# Side-chain changes in a nanobody designed against a DUF982 protein

The target is a DUF982 domain-containing protein from the Rhizobium/Agrobacterium group.

Target sequence: MLTLRWDKPVRAGGHLIFGPLEAHNFMISDWPHLKDRDFAIAENAILAALDGRQSPDEAREKFEAALKSAQLN

Starting nanobody, numbered sequentially along its chain: EVQLLESGGGEVQPGGSLRLSCAASGFTISKYALSWYRQAPGKQREWVSTITPDGYLYYAESVKGRFTISRDNAKNTLYLQMSSLRAEDTAVYYCAAERVEYRGGYYRLLSPFQYWGQGTLVTVKP

The two are predicted to dock like this:
């Protein structure tokens, strides 16, 4: 399966995330217990990008905002 | 001592080609994510391309189809083949290395250190 990528690597908890699927996996497996509004926005944007309904770069922006809110950047 | 040393920069006409090299010493590149970054005057450093230990290749949209990242583990060297160069590609190009492992669906950083080269200047004439 081809891996959808966004336009730059994102650091999440020190790790490297190159696209929406990897971000989805990180959010499932390694996100802190508290999940705020920015987490929910990022989750929706990432799923939309995986479905081809939204650009991966827009999802990256939302994911970065969620990481900042969770102090994972 | 760990070092990354870039070479191959220079002046080129628009549409031209250059090949950058990044020689690593003090560590073996085979288990590292290896990246190229660039910084144009007055701008923030931007990511260009990455090759993972498993051989997956990633490119910024602005360079897709024009740049090719590769490595030679036997020579401990990372390369960036640049073609169809444009004035906006003018920048200092840096290589970087990070020790990683793909586990659980993404690349996990195994060491907090990111190693950087000193940079090589690429100038594309107007």
């Amino acid at each position: 399966m081809l891996t959808l990528r966004w336009d730059k690597p994102v650091r999440a908890g020190g790790h490297l995330i190159f696209g929406p699927l990897e971000a989805h996996n990180f959010m499932i497996s390694d996100w802190p217990h508290l999940k705020d509004r920015d987490f929910a926005i990022a989750e929706n944007a990432i799923l939309a990008a995986l479905d081809g309904r939204q650009s991966p770069d827009e999802a990256r922006e939302k994911f970065e905002a969620a990481l900042k809110s969770a102090q994972l950047n | 001592e760990v070092q990354l040393l870039e070479s191959g920069g220079g002046e080129v006409q628009p549409g031209g080609s250059l090949r950058l090299s990044c020689a690593a010493s003090g560590f073996t590149i085979s288990k590292y994510a290896l990246s190229w970054y660039r910084q144009a005057p007055g701008k923030q450093r931007e990511w260009v391309s990455t090759i993972t230990p498993d051989g997956y290749l990633y490119y910024a949209e602005s360079v897709k189809g024009r740049f090719t990242i590769s490595r030679d583990n036997a020579k401990n060297t990372l390369y960036l083949q640049m073609s169809s160069l444009r004035a906006e590609d003018t920048a200092v190009y840096y290589c970087a290395a990070e020790r990683v492992e793909y586990r659980g669906g993404y690349y996990r950083l195994l060491s907090p250190f990111q190693y950087w080269g000193q940079g090589t200047l690429v100038t594309v004439k107007p």

All structures are predicted, and each effect comes from comparing computed interfaces rather than from measurement.

## G105T/Y106H

Swapped into the starting design, G105T/Y106H impairs predicted binding. In CDR3, Y106 originally lies against target H15, I17, E22, N25 and F26 and hydrogen-bonds to target D30, while G105 grazes target E22 and N25. The candidate has no reliable placement. Histidine may cover this broad patch less well, although the changes are not separated.

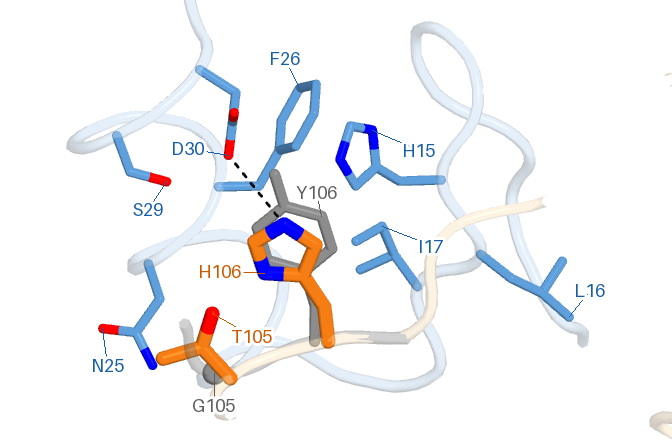
G105T/Y106H near target H15, I17, N25, F26 and D30, with old side chains gray, new ones orange and target residues blue. In every panel, a dashed line is a polar contact in that particular model; some don't hold up in repeat predictions, and the text doesn't count them.

## G105R/Y107T

Against the running best, G105R/Y107T is predicted to make a far poorer binder. Y107 of CDR3 pairs its backbone with target L16 and rests its ring on target F18. The modelled arrangement becomes uncertain, perhaps because threonine cannot replace that ring or because arginine crowds the space glycine leaves free.

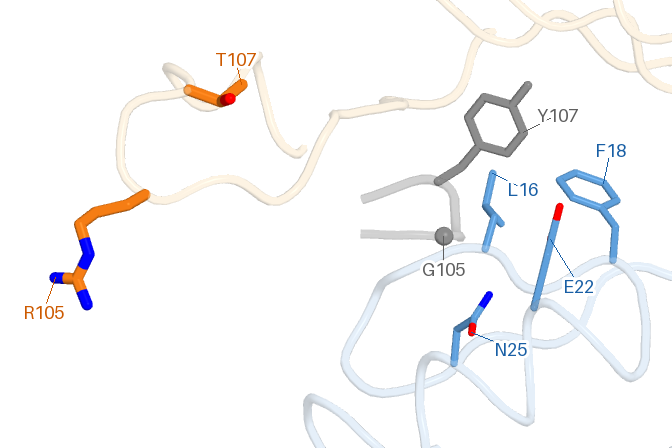
G105R/Y107T laid onto the earlier pose, with target L16, F18, E22 and N25.

## Y107R/L109Q

With Y107R/L109Q, predicted affinity falls far below that of the running best. L109 of CDR3 normally sits against target G14 and H15, with a backbone hydrogen bond to the latter. No dependable pose emerges. Both replacements are flexible and polar, which may suit these packing sites poorly.

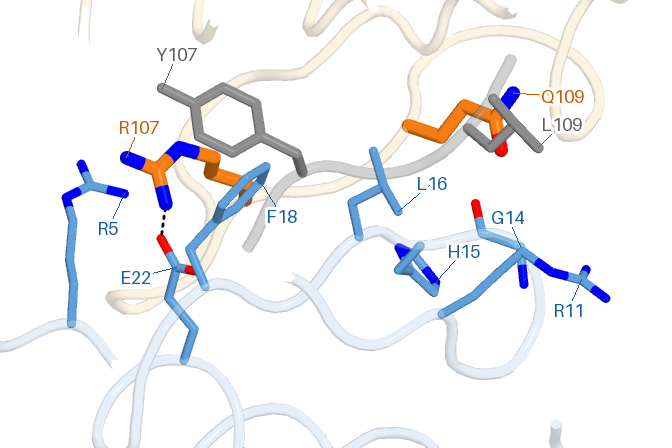
Y107R/L109Q with target G14, H15, L16 and F18.

## E98D/Y102F

Predicted affinity following E98D/Y102F decreases relative to the running best. In CDR3, the shorter D98 retains the salt bridge to target R11, and F102, like tyrosine, only brushes target E22. Binder L109 shifts its backbone hydrogen bond from target H15 to G14. These modest differences do not clearly explain the loss.

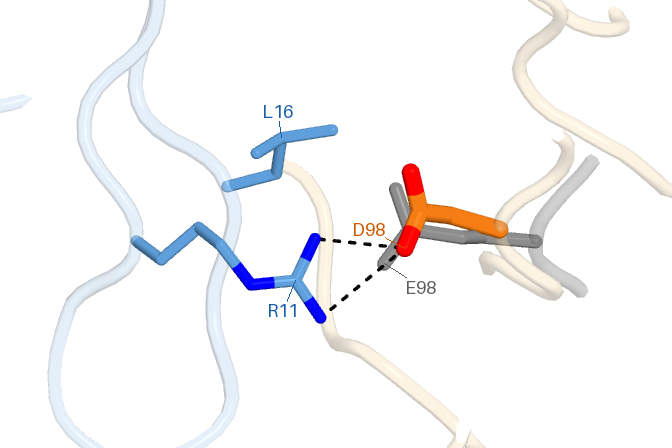
E98D with target R11 and L16.

## T52D/Y102F

The binder with T52D/Y102F is a weaker predicted hit than the running best. T52 of CDR2 has no persistent target contact, whereas D52 forms a salt bridge with target R5 and meets target F18. Binder F102 now leans on target E22. The added contacts leave the decline unexplained, though placing charges beside nonpolar rings may carry a cost.

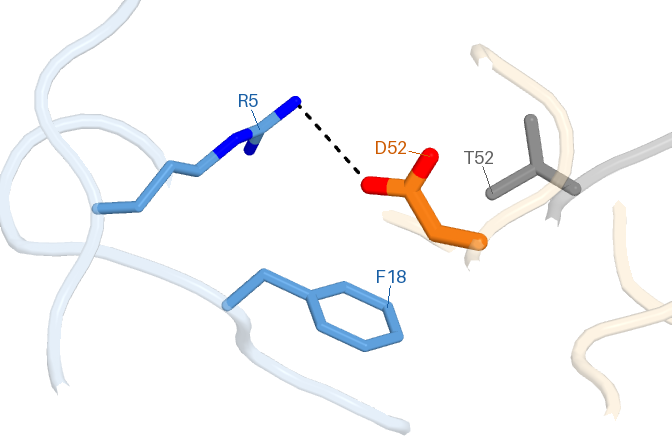
T52D with target R5 and F18.

## T50I/L109Y

For T50I/L109Y, the result is that predicted binding deteriorates. Beforehand, T50 of CDR2 contacts target F18, and binder L109 fits against target G14 and H15. The candidate cannot be positioned with confidence. Both side chains grow, so crowding at either site is plausible.

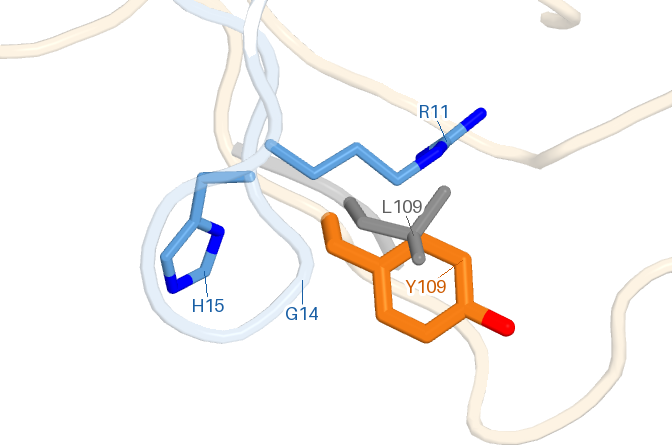
L109Y with target R11, G14 and H15.

## Y56D/Q114D

Introduced into the running best, Y56D/Q114D boosts predicted binding. Y56 of CDR2 makes no lasting contact, while D56 just reaches target R5. In CDR3, Q114 skims target R11, and D114 has no regular partner. Added negative charge may complement these arginines at a distance, but direct contacts explain little. Both changes are carried forward.

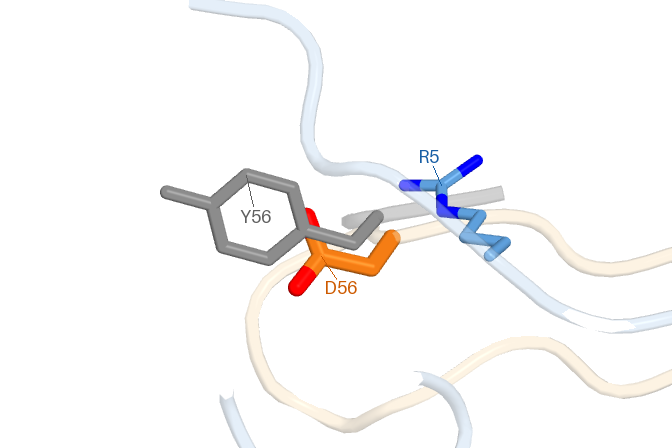
Y56D with target R5.

## Y106V/R108H

Compared with the new running best, Y106V/R108H is expected to leave a much poorer binder. Both original CDR3 residues engage target D30, Y106 by a hydrogen bond and R108 by a salt bridge. The new pose is unresolved. Valine lacks tyrosine's ring and hydroxyl, and histidine is mostly uncharged, so packing and polar pairing probably both suffer.

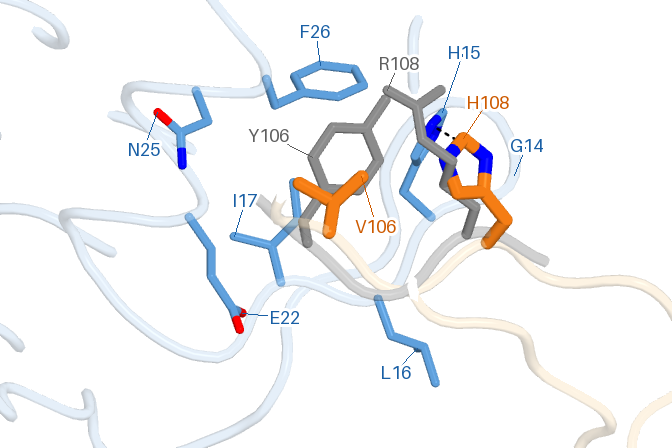
Y106V/R108H with target H15, I17, E22 and F26.

## T50F/G105T

Consider T50F/G105T: relative to the running best, computed affinity is sharply lowered. Before the change, binder T50 adjoins target F18, and the backbone of binder G105 hydrogen-bonds to target N25. No trustworthy complex results. Phenylalanine may be too bulky, or branched threonine may disfavor a loop shape that glycine allows.

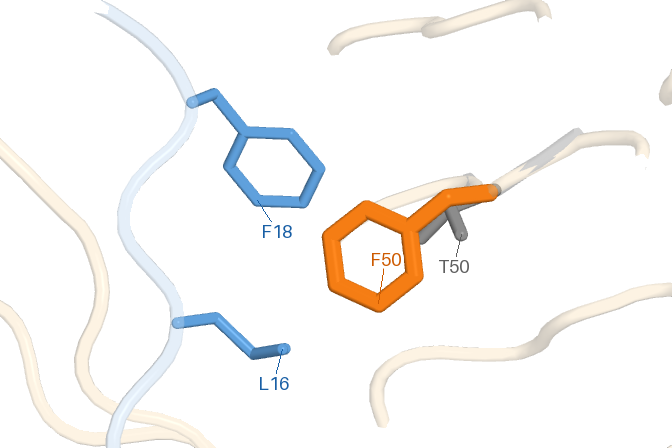
T50F laid onto the earlier pose, with target L16 and F18.

## T52N/Y58F

Following T52N/Y58F, modelled affinity increases over the running best. In CDR2, N52 gains contact with target F18, and F58 extends the ring's packing from target R5 and F18 to K8 and P9 as well. Binder T50 moves from target F18 to P9, and binder D56 forms a salt bridge with target R5. Losing the hydroxyl may let the ring settle more closely, but either change could be responsible. Both are retained.

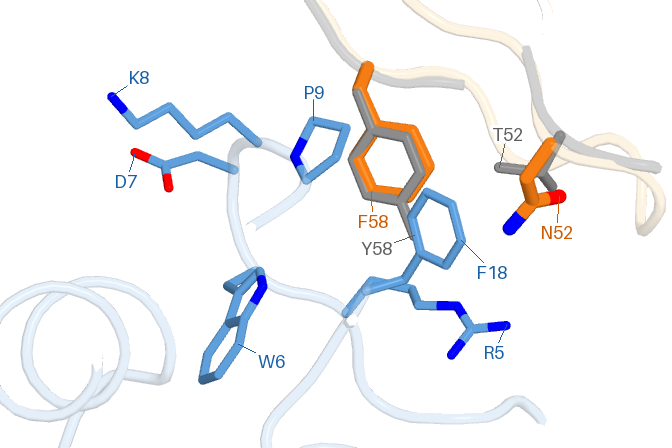
T52N/Y58F, with the old binder laid onto the new pose beside target R5, K8, P9 and F18.

## Y106F/R108H

The Y106F/R108H candidate is predicted to be a far weaker hit than the running best. F106 still covers target H15, I17, E22 and F26 and adds N25, while H108 touches and hydrogen-bonds to target H15. However, neither engages target D30 any longer. Because the aromatic packing survives, the loss suggests that polar bonds to this aspartate matter, without showing which matters more.

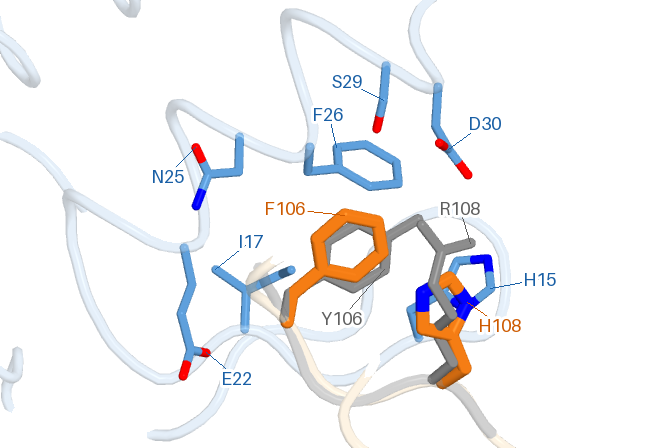
Y106F/R108H with target H15, I17, F26 and D30.

## F58W/E98Y

The finding for F58W/E98Y is that computed binding deteriorates greatly. Binder F58 had fitted against target R5, K8, P9 and F18, and binder E98 had paired with target R11. The new contacts cannot be assigned reliably. Tryptophan may overfill its site, and tyrosine offers no negative charge for the salt bridge.

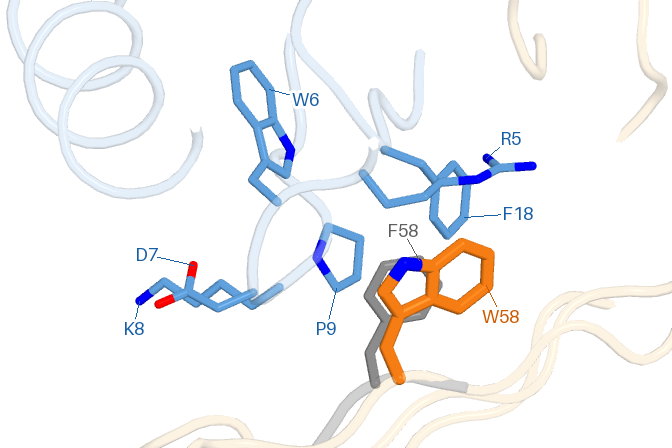
F58W with target R5, K8, P9 and F18.

## F58Y/L109I

Placed in the running best, F58Y/L109I severely impairs predicted binding, and the pose is in doubt. Tyrosine at binder position 58 is compatible with a defined complex in the starting design, which casts some suspicion on I109. Its branching near the backbone could disturb leucine's former contacts with target G14 and H15, although this is not tested alone.

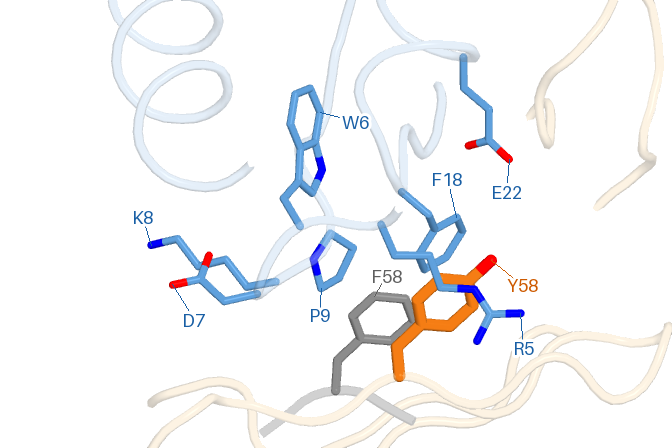
F58Y with target R5, K8, P9 and F18.

## Y59K/G105Y

Against the running best, Y59K/G105Y yields a much poorer predicted binder. Y59 of CDR2 has only marginal contact with target D7, whereas binder G105 bonds through its backbone to target N25. The candidate finds no convincing orientation. A large ring in place of glycine seems the likelier disruption, but lysine may contribute.

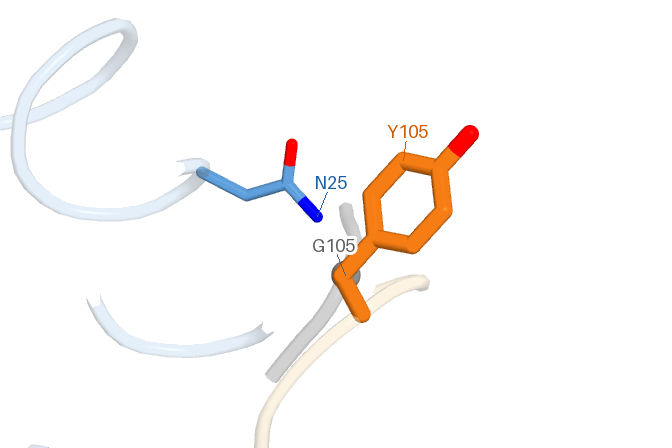
G105Y with target N25.

## G105N/Y107N

With G105N/Y107N, expected affinity is greatly lowered relative to the running best. The former contacts, binder G105 with target N25 and binder Y107 with target L16 and F18, cannot be traced in the uncertain model. Asparagine can often adopt glycine-like turns, but it adds bulk at 105 and presumably cannot replace the aromatic surface at 107.

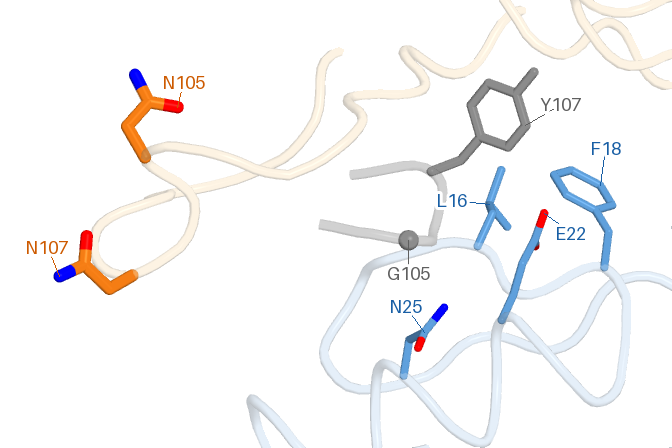
G105N/Y107N laid onto the earlier pose, with target L16, F18, E22 and N25.

## F58S/E98V

Computed affinity after F58S/E98V, with the running best as reference, decreases. The small S58 reduces the ring's broad packing to a glancing contact with target F18. V98 loses the salt bridge and merely brushes target R11 and L16. Binder D56 also stops packing against target R5. Lost surface and lost charge pairing could each contribute.

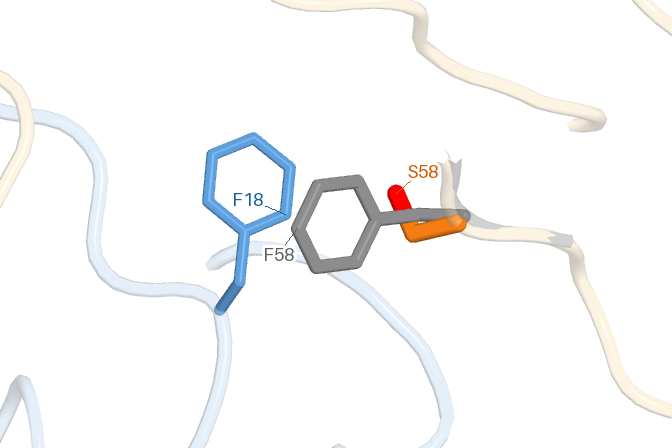
F58S, with the old binder laid onto the new pose beside target F18.

## T50H/F58L

The binder carrying T50H/F58L is modelled as a much weaker hit than the running best. Both original CDR2 residues lie against target P9, and the candidate has no well-defined pose. Histidine may crowd this shared site, while leucine lacks the flat face that suits a proline ring.

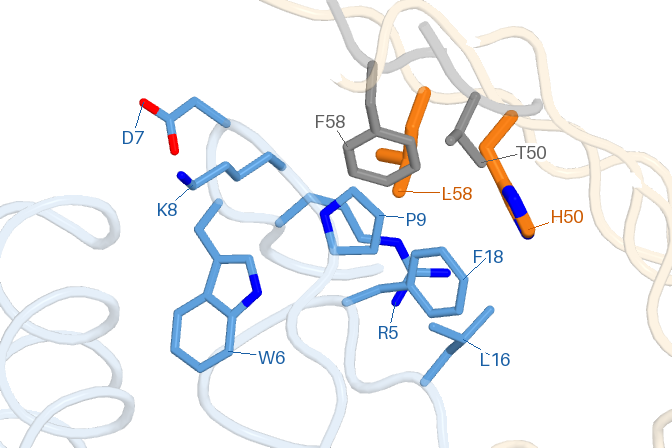
T50H/F58L with target R5, K8, P9 and F18.

## A33V/L110P

For A33V/L110P, predicted binding improves on the running best. A33 of CDR1 scarcely reaches target L16, whereas the larger V33 nestles against target L16 and F18, plausibly filling a hydrophobic gap. Position 110 of CDR3 has no stable target contact before or after, though proline may stiffen the loop. Nearby, binder R108 gains packing with target H15, and binder L109 trades target G14 for L16. Both changes are kept, with their contributions unseparated.

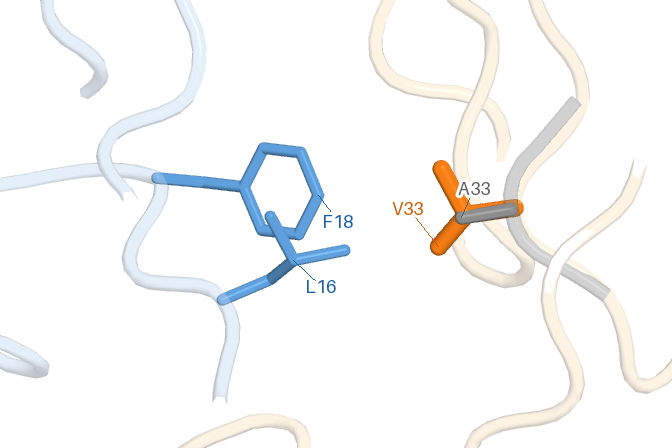
A33V with target L16 and F18.

## F58W/Y107F

Swapped into the running best, F58W/Y107F strongly impairs modelled binding. Both original rings contact target F18, and their replacements cannot be located reliably. F107 could in principle preserve the packing and the backbone bond to target L16, so an oversized W58 is a reasonable suspect. A role for the missing hydroxyl is not excluded.

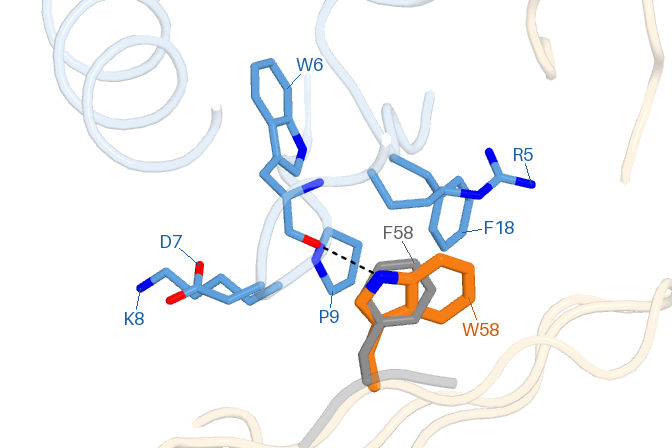
F58W beside target R5, K8, P9 and F18.

## A33V/T52N/Y56D/Y58F/L110P/Q114D

The best design overall combines these changes and is predicted to bind far better than the start, with a confidently modelled interface.

Final sequence: EVQLLESGGGEVQPGGSLRLSCAASGFTISKYVLSWYRQAPGKQREWVSTINPDGDLFYAESVKGRFTISRDNAKNTLYLQMSSLRAEDTAVYYCAAERVEYRGGYYRLPSPFDYWGQGTLVTVKP

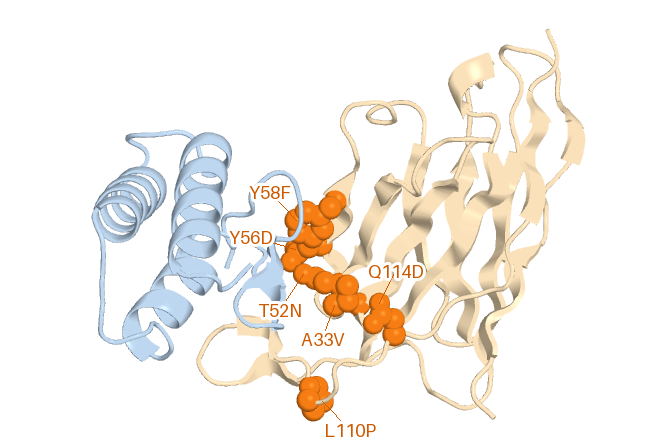
The whole final complex, with the target pale blue, the binder pale orange and side chains that differ from the start as orange spheres.

The predictions favor a CDR3 that follows the target's H15–I17 strand, with glycine at binder position 105, tyrosines at 106 and 107, arginine at 108 and leucine at 109. This segment supplies backbone hydrogen bonds, aromatic packing and polar bonds to target D30.

Around target P9, L16 and F18, they favor closely fitted binder side chains: valine at 33, the untested framework tryptophan at 47, compact threonine at 50, neutral asparagine at 52 and phenylalanine at 58. Acidic binder residues meet the arginines, with D54 and D56 pairing with target R5, and E98 with target R11.

The predictions disfavor candidates that enlarge binder positions 50 or 105, replace Y107 or L109, shorten or neutralize E98, move away from phenylalanine at 58, or give up the bonds to target D30. Because every candidate pairs two changes, these preferences for individual positions remain inferences.